# Fitting a helical minibinder to a glyoxalase family protein

How do you get a small protein to settle on a surface made largely of loops, where acidic and basic side chains lie among exposed backbone and a few aromatic rings? Every polar group the binder covers gives up water and needs something in return. That was the problem posed by our target, a glyoxalase family protein from Pseudomonadota.

The target sequence: MSRIFGEIRQVAYITDDMDRTLAFLSETAGIGPWFVARDVTLKDVTYRGTTCDLRIGAALANSGALQIEVIQQHNDVPSMYTEFTDRNGFGLIPQHYSAWPTAYDATLRRALDAGFEVIQEGRSAYGPLSYLQHPETPDFYMELTELTAERKSIFDQVRDAADGWDGSDPVREGWPTPKV

The starting binder, 64 residues long: MSPRARKLQRDLRYLVRQIRAFKAYMRATGTTDDPFTRDLLLALKESYARTAREFREAVRRGDR

The predicted pose of the binder on its target:
Amino acid sequence: MSRIFGEIRQVAYITDDMDRTLAFLSETAGIGPWFVARDVTLKDVTYRGTTCDLRIGAALANSGALQIEVIQQHNDVPSMYTEFTDRNGFGLIPQHYSAWPTAYDATLRRALDAGFEVIQEGRSAYGPLSYLQHPETPDFYMELTELTAERKSIFDQVRDAADGWDGSDPVREGWPTPKV
Amino acid sequence: MSPRARKLQRDLRYLVRQIRAFKAYMRATGTTDDPFTRDLLLALKESYARTAREFREAVRRGDR
């Protein structure tokens, strides 16, 4: 695990077609089941110091301990997703990795001390998240998401659904509800 | 009923369960009046309404 971020728990991809991407990942790559929120509720989003009216969908599934996230941005505002796709296009190209600290503020402080910069941040009902970039490696994006009880419950349910999954009902509408 | 309509029906059943579970979560955590959790409940209800419209259209057209 990283001495800065702790354990990396997720890899994320940006798509221009959520349903096509999830069909490939579930039917051809055998990864699932997927839990898709077509419109993720976020507040107080900023991108490089500017208020960002970010509108995204996000789907989650697990491959063992590794969570895979697929994000689609619905609107044409600048974001850390559009800056990446403007340079690299769309595809199954890793866009960011995520760690889930319980000590979120301390972890963020360590990352800033190491020269990482917060380029996008926001919050959900379940806690804060930040995207970090280092100027020496601009294509390496690291997410910090606070592992609140709600997020742990959601993420554990996504992981547990993948354990022994038989391929049935591969795409489900909405993330699991927290059980706290 | 077509395979697409059957999939949409499963989605509606799943969404009903999630809406019920989320209302229970709001009561258990005392967040029924919290604007963030109310927005999440609204998003779930909007997902249900959209899926229900697609389901009715799929049944009417006999989609495969």
């Amino acid at each position: 695990m990283s001495r800065i971020f702790g354990e990396i728990r997720q890899v994320a991809y940006i798509t221009d077609d959520m349903d096509r991407t999830l069909a490939f990942l579930s039917e051809t790559a055998g990864i699932g089941p997927w839990f898709v929120a077509r419109d993720v509720t976020l507040k107080d989003v900023t991108y490089r110091g500017t208020t960002c009216d970010l509108r995204i969908g996000a789907a989650l599934a697990n491959s063992g301990a590794l969570q895979i996230e697929v994000i689609q941005q619905h609107n044409d505002v600048p974001s850390m997703y559009t800056e990446f796709t403007d340079r690299n296009g769309f595809g199954l190209i890793p866009q960011h990795y995520s760690a889930w600290p319980t000590a979120y503020d301390a972890t963020l402080r360590r990352a800033l001390d190491a020269g990482f910069e917060v380029i996008q941040e926001g919050r959900s009902a379940y806690g804060p998240l930040s995207y970090l970039q280092h100027p020496e490696t601009p294509d390496f994006y690291m997410e910090l998401t606070e592992l609140t009880a709600e997020r742990k419950s959601i993420f554990d349910q996504v992981r547990d659904a993948a354990d022994g999954w038989d391929g049935s009902d591969p795409v489900r509408e909405g993330w699991p509800t927290p059980k706290v | 009923m077509s395979p697409r309509a059957r999939k949409l029906q499963r989605d509606l059943r799943y969404l009903v369960r999630q809406i019920r579970a989320f209302k229970a979560y709001m009561r258990a955590t005392g967040t029924t009046d919290d604007p963030f959790t109310r927005d999440l409940l609204l998003a779930l209800k909007e997902s249900y309404a959209r899926t229900a419209r697609e389901f009715r259209e799929a049944v009417r057209r006999g989609d495969r």

All the structures here were predicted, and every verdict on binding was computed from their interfaces rather than measured. Each trial made one or more replacements in the incumbent, the best design up to that point, and was judged against it.

## Trial 1: Y25R and T29A

With Y25R and T29A in the binder's first helix, the design scored far below the incumbent. Y25 had rested against the target's Y126, E150, P178 and V180 and hydrogen bonded to E150, while T29 only grazed V180. The variant could not be placed with confidence. Arginine might seem a natural partner for a glutamate, but it probably could not stand in for the ring, although T29A may share the blame.

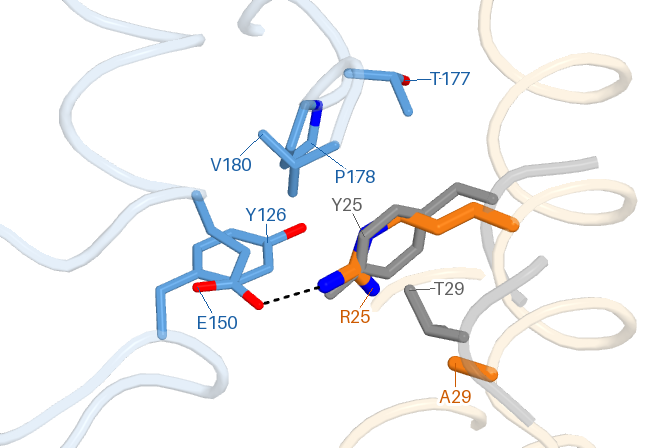
Y25R and T29A near the target's Y126, E150, T177, P178 and V180, with old side chains gray, new ones orange and target residues blue. Only one of the repeated predictions is pictured each time, with dashes for its possible hydrogen bonds; a bond that most other predictions lack is treated as absent in the text.

## Trial 2: D11S

D11S, also in the first helix, made the binder less likely to bind, by the model. D11 had lain against the target's E173, close to the like charges of that residue and D169. Serine removed the repulsion but only brushed the target's V171 and E173, and the binder's K7 lost its hydrogen bond to the V171 backbone. Those losses apparently outweighed the relief and some added packing of binder R10 on target D169.

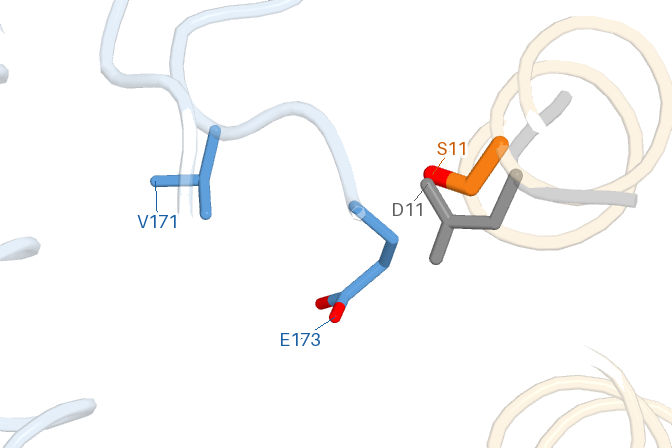
D11S beside the target's V171 and E173.

## Trial 3: T37E

The modelled interface deteriorated sharply with T37E in the second helix. The threonine had made no steady contact, the glutamate scarcely reached the target's A125, and the binder's R50 came away from the target's R38. Such small contact changes did not explain so large a drop.

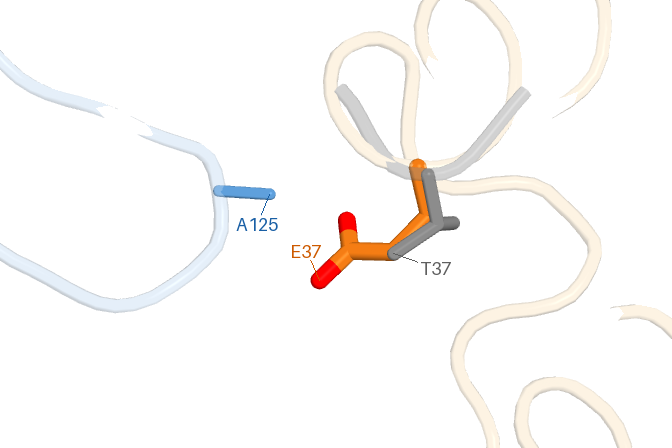
T37E and the target's A125.

## Trial 4: L15I and F36M

L15I and F36M together scored above the incumbent. In the first helix, isoleucine lay against the target's E173 just as leucine had. In the second, methionine kept the phenylalanine's contacts with target K43, S124 and A125 but gave up T41 and R123, and binder R50 left target R38. A flexible chain may have suited this surface better than a rigid ring, though neither replacement was tested alone. Both were carried forward.

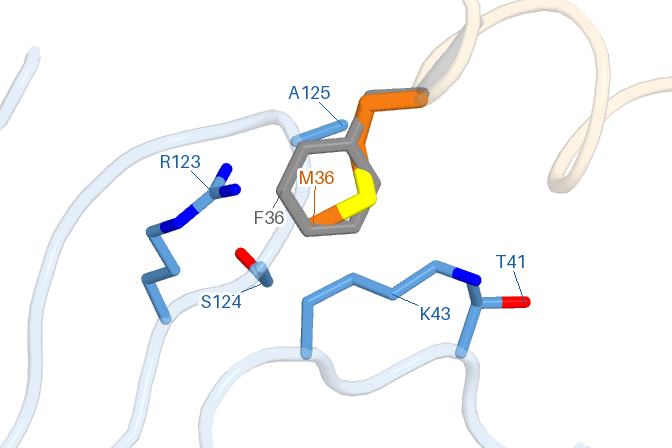
F36M among the target's T41, K43, R123, S124 and A125.

## Trial 5: R10A

R10A left the design less likely to bind, according to the model. From the first helix, R10 had formed a salt bridge with the target's D169, whereas alanine made no lasting contact. In this pose, the positive charge seemed to be earning its place.

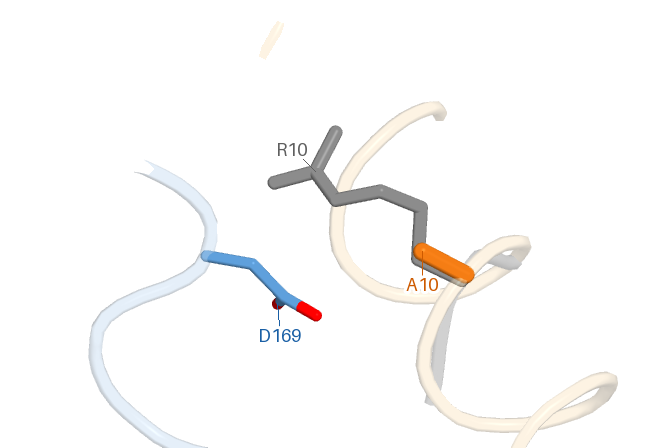
R10A and the target's D169.

## Trial 6: R10A and Q18E

Pairing R10A with Q18E sent the design far below the incumbent, with no reliable pose. Besides the salt bridge to target D169, this put at risk the hydrogen bonds from the binder's Q18 to the target's T177 and its backbone. A glutamate ordinarily accepts hydrogen bonds but cannot donate them as glutamine does. Since the drop exceeded that of R10A alone, Q18E evidently added to the damage in this setting.

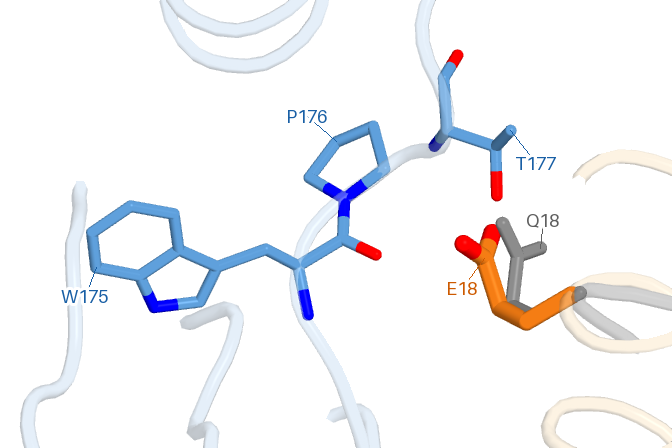
Q18E near the target's W175, P176 and T177, with the variant laid onto the earlier design's pose.

## Trial 7: R10A, D11S and T37E

When R10A, D11S and T37E were combined, the modelled interface deteriorated badly. The binder gave up the arginine that paired with target D169 and the aspartate that lay against target E173, and gained a charge where T37 had made no steady contact. No convincing complex emerged. Each replacement had already lost on its own, and they did not rescue one another.

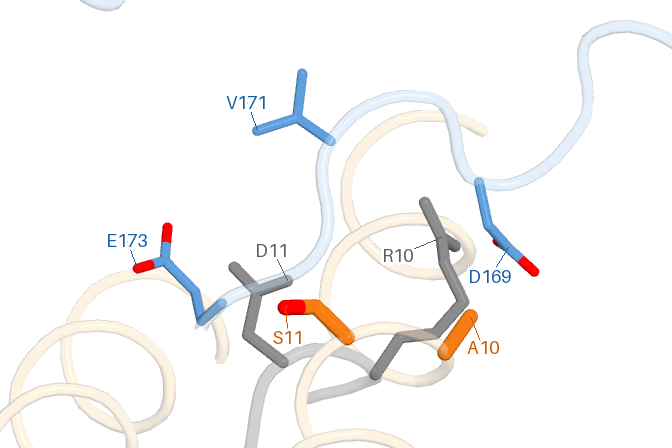
D11S and R10A with the target's D169, V171 and E173.

## Trial 8: D11S, Q18E and M36A

The combination of D11S, Q18E and M36A was more likely to bind, by the model, and the binder shifted on the target. S11 now hydrogen bonded to the target's E173, where aspartate had faced a like charge. E18 lost the glutamine's bonds to target T177 and found no steady partner. A36 gave up methionine's packing on target K43, S124 and A125, but its backbone hydrogen bonded to target R123.

The shift reached other binder residues too. K7 traded the target's V171 backbone for a salt bridge with D19, albeit near the positive R38. R10 left target D169 to lie against E173, and Y14 left target F35.

Perhaps the small alanine let the second helix settle differently, but no variant isolated it. All three replacements were kept, including two that had appeared only in losing designs.

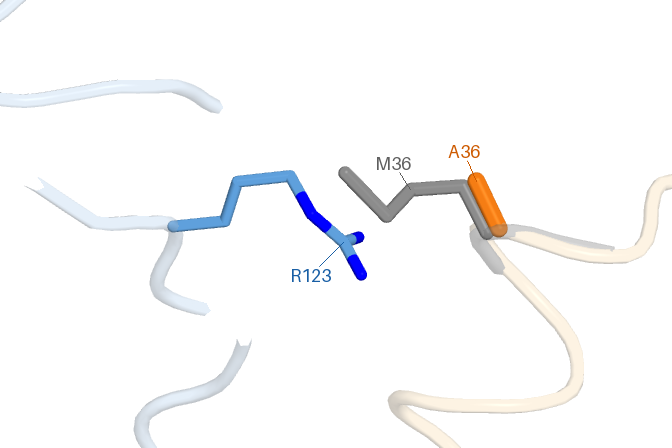
M36A and the target's R123, with the old binder laid onto the new pose.

## Trial 9: R10A

Tried on this incumbent, R10A improved the modelled interface and was carried forward. The arginine no longer had its salt bridge to target D169 and simply lay against E173, a contact that alanine also made. Presumably a long, flexible side chain was worth its cost only while it had a charged partner engaged. The same replacement had gone the other way in trial 5, so its value appeared to depend on the pose.

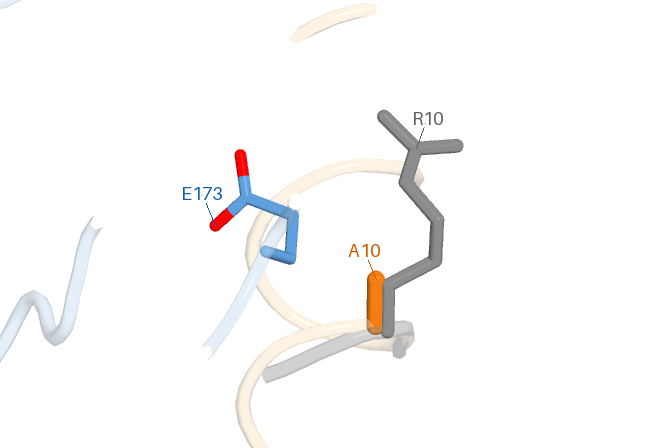
R10A against the target's E173.

## Trial 10: D39N, L44V and T51I

Three replacements in the second helix, D39N, L44V and T51I, made binding much less likely in the model. The binder's D39 had formed salt bridges with the target's K43 and R123, despite the nearby target D44. Binder L44 had touched target T41, and T51 had just reached the target's own D39. The variant had no dependable pose. Neutralizing the aspartate was the obvious suspect, but the shorter valine or the bulkier isoleucine could have contributed.

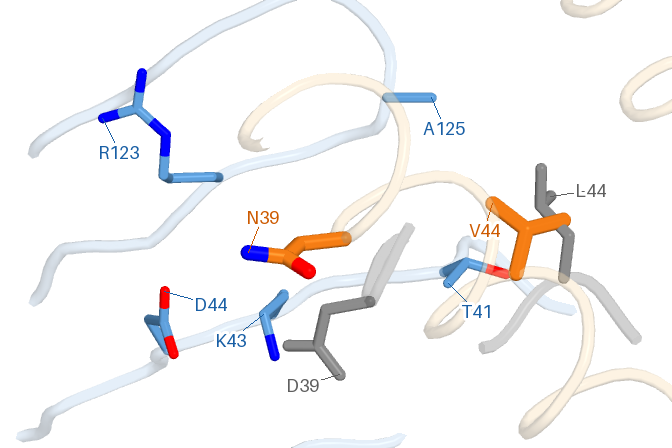
D39N and L44V near the target's T41, K43, D44, R123 and A125.

## Trial 11: Y25F

Y25F alone scored far below the incumbent. The binder's tyrosine had sat against the target's Y126 and E150, and without its hydroxyl the model could not dock the binder confidently. That polar tip may have suited the neighboring carboxylate. However, the hydrogen bond to E150 seen at the start was not evident in this incumbent, so the contacts did not fully account for the loss.

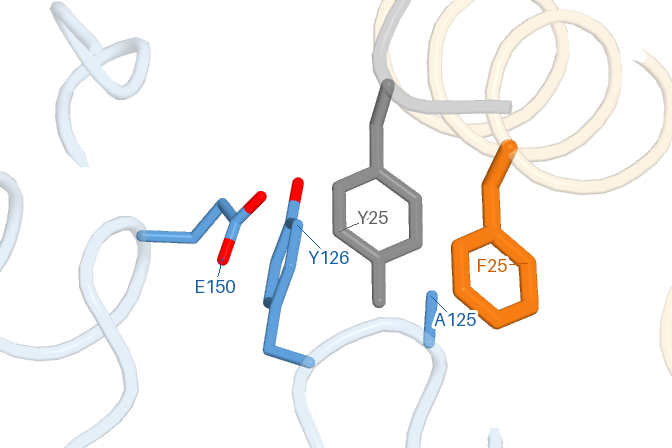
Y25F beside the target's A125, Y126 and E150.

## Trial 12: A10K, Y14S and L40D

With A10K, Y14S and L40D, the modelled interface deteriorated severely, leaving no trustworthy pose. A10 had touched the target's E173, Y14 had covered A37, G174 and W175, and L40 had nestled against K43, R123, S124 and A125. Lysine and aspartate offered charges complementary to their surroundings, but that probably could not repay the removal of an aromatic ring and a leucine. The individual effects could not be separated.

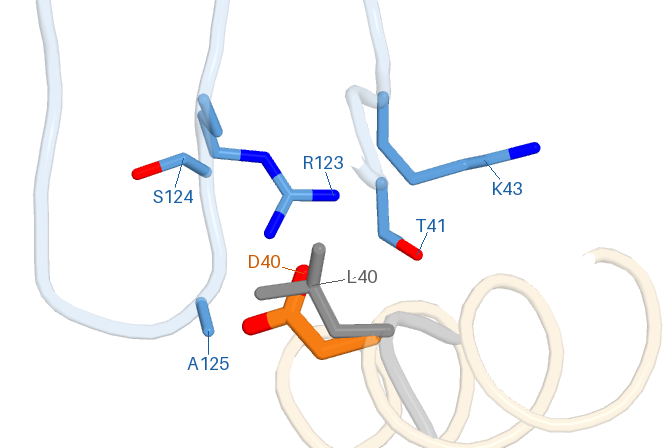
L40D among the target's T41, K43, R123, S124 and A125, with the variant laid onto the earlier design's pose.

## Trial 13: L40Y, L44N and R50F

The model judged L40Y, L44N and R50F together far less likely to bind, and found no confident placement. Tyrosine added bulk where leucine had fitted against the target's K43 and R123 to A125. Asparagine made the contact site for target T41 polar. Phenylalanine removed R50's like-charge contact with target R55, but also its salt bridge to target D39. Any of these might have unseated the second helix.

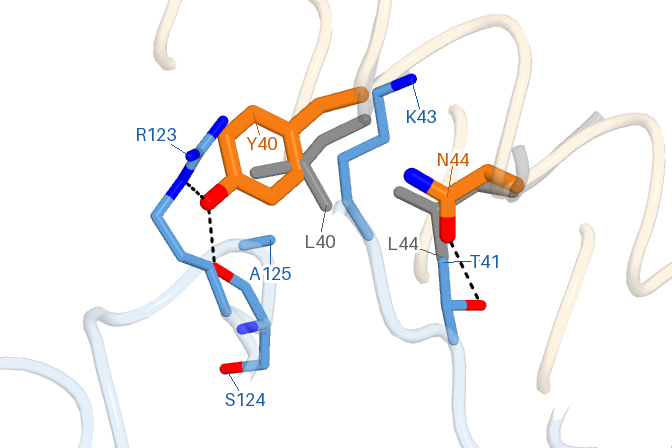
L40Y and L44N with the target's T41, K43, R123, S124 and A125.

## Trial 14: Y14W, F22L and Y25R

Y14W, F22L and Y25R scored far below the incumbent. The original rings had covered the target's A37, G174 and W175 from position 14, A125 and Y126 from position 22, and Y126 and E150 from position 25. The pose shifted, none of the new side chains held a steady contact, and binder R17 lost its hydrogen bond to target T177. The first helix seemed to rely on these rings as a group.

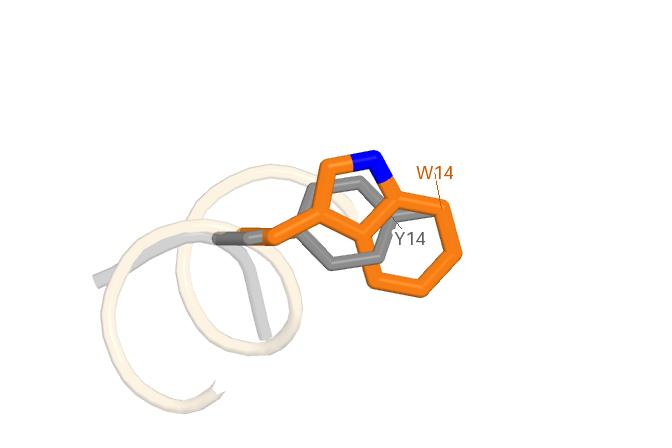
Y14W, with the old binder laid onto the new pose and no target residues drawn.

## Trial 15: L40N

The single replacement L40N caused a large deterioration in the modelled interface. Leucine had lain against the target's K43, R123, S124 and A125; asparagine made no steady contact, and the binder adopted a different pose. The two side chains are similar in size, which pointed to leucine's nonpolar character. Lysine and arginine have hydrocarbon stems, so even a charged patch can favor a greasy partner.

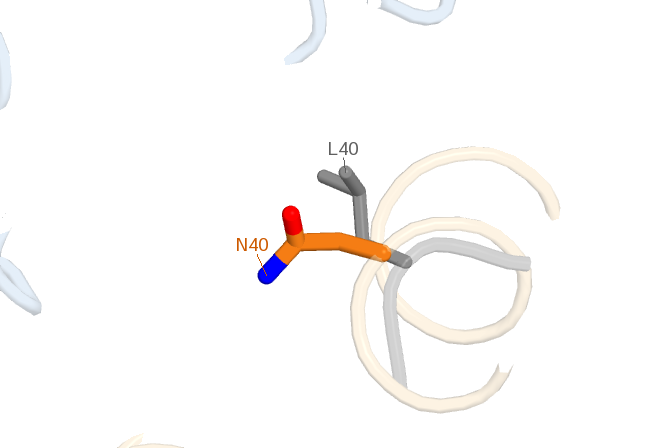
L40N, with the old binder laid onto the new pose and no target residues drawn.

## Trial 16: F22M and L40K

Binding became far less likely, by the model, with F22M and L40K, and no credible pose remained. Methionine removed the ring that had met the target's A125 and Y126. Lysine put a positive charge where leucine had touched the target's K43 and R123, so repulsion may have compounded the lost packing.

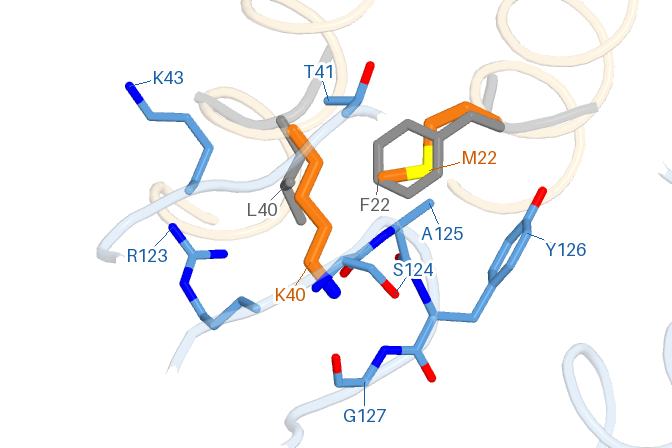
L40K and F22M near the target's T41, K43 and R123 to G127, with the variant laid onto the earlier design's pose.

## Trial 17: Y14F, F22L and R50E

Y14F, F22L and R50E brought the design far below the incumbent, without a confident pose. Position 14 lost its hydroxyl near the target's A37, G174 and W175, and position 22 lost its ring against A125 and Y126. Position 50 reversed its charge, which might have suited target R55 but would oppose its former partner, target D39. Which change mattered most remained open.

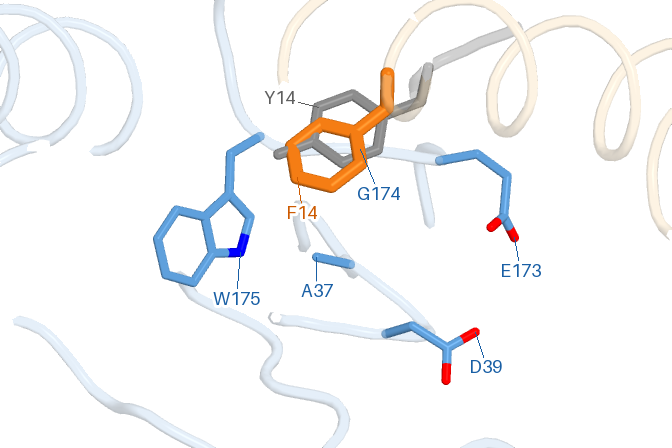
Y14F with the target's A37, D39, E173, G174 and W175.

## The resulting design

The overall best was the design from trial 9, carrying R10A, D11S, L15I, Q18E and F36A. Its predicted interface was confident, and it scored far above the start.

Its sequence: MSPRARKLQASLRYIVREIRAFKAYMRATGTTDDPATRDLLLALKESYARTAREFREAVRRGDR

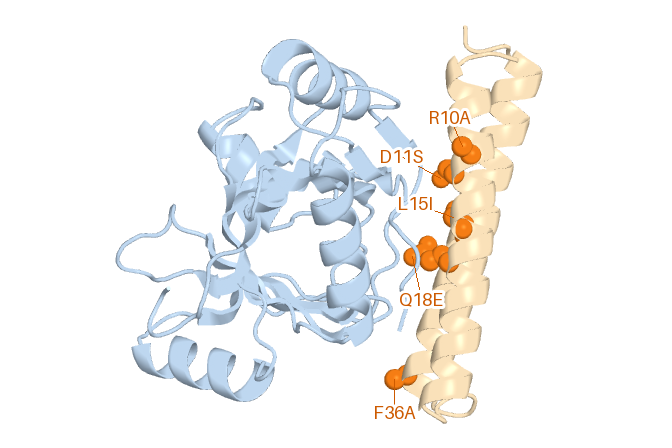
The whole final complex, with the target pale blue, the binder pale orange and side chains that differ from the start shown as orange spheres.

## What this target asked of a binder

On the first helix, the predictions favored aromatic rings: Y14 against the target's A37, G174 and W175, F22 against A125 and Y126, and Y25 against Y126 and E150. Only Y25 was tested alone, and even phenylalanine was a poor substitute. On the second helix, they favored nonpolar L40 against the target's K43 and R123 to A125, supported by L44 on target T41.

Around this core, the favored design matched charges, pairing binder D39 with target K43 and R123, binder R50 with target D39, and binder K7 with target D19. Binder R17 hydrogen bonded to the target's T177 and the backbone of W175, and binder S47 to target D39. Small residues at binder positions 10, 11 and 36 suited the final pose, although the first two had been unfavorable in the earlier one.

The predictions argued against polar or charged residues at position 40, against replacing Y25 and, in the earlier pose, against glutamate at 37. Less directly, they discouraged disturbing the other rings or the salt bridges of the second helix. Above all, they favored judging each side chain by the partners it had in the current pose.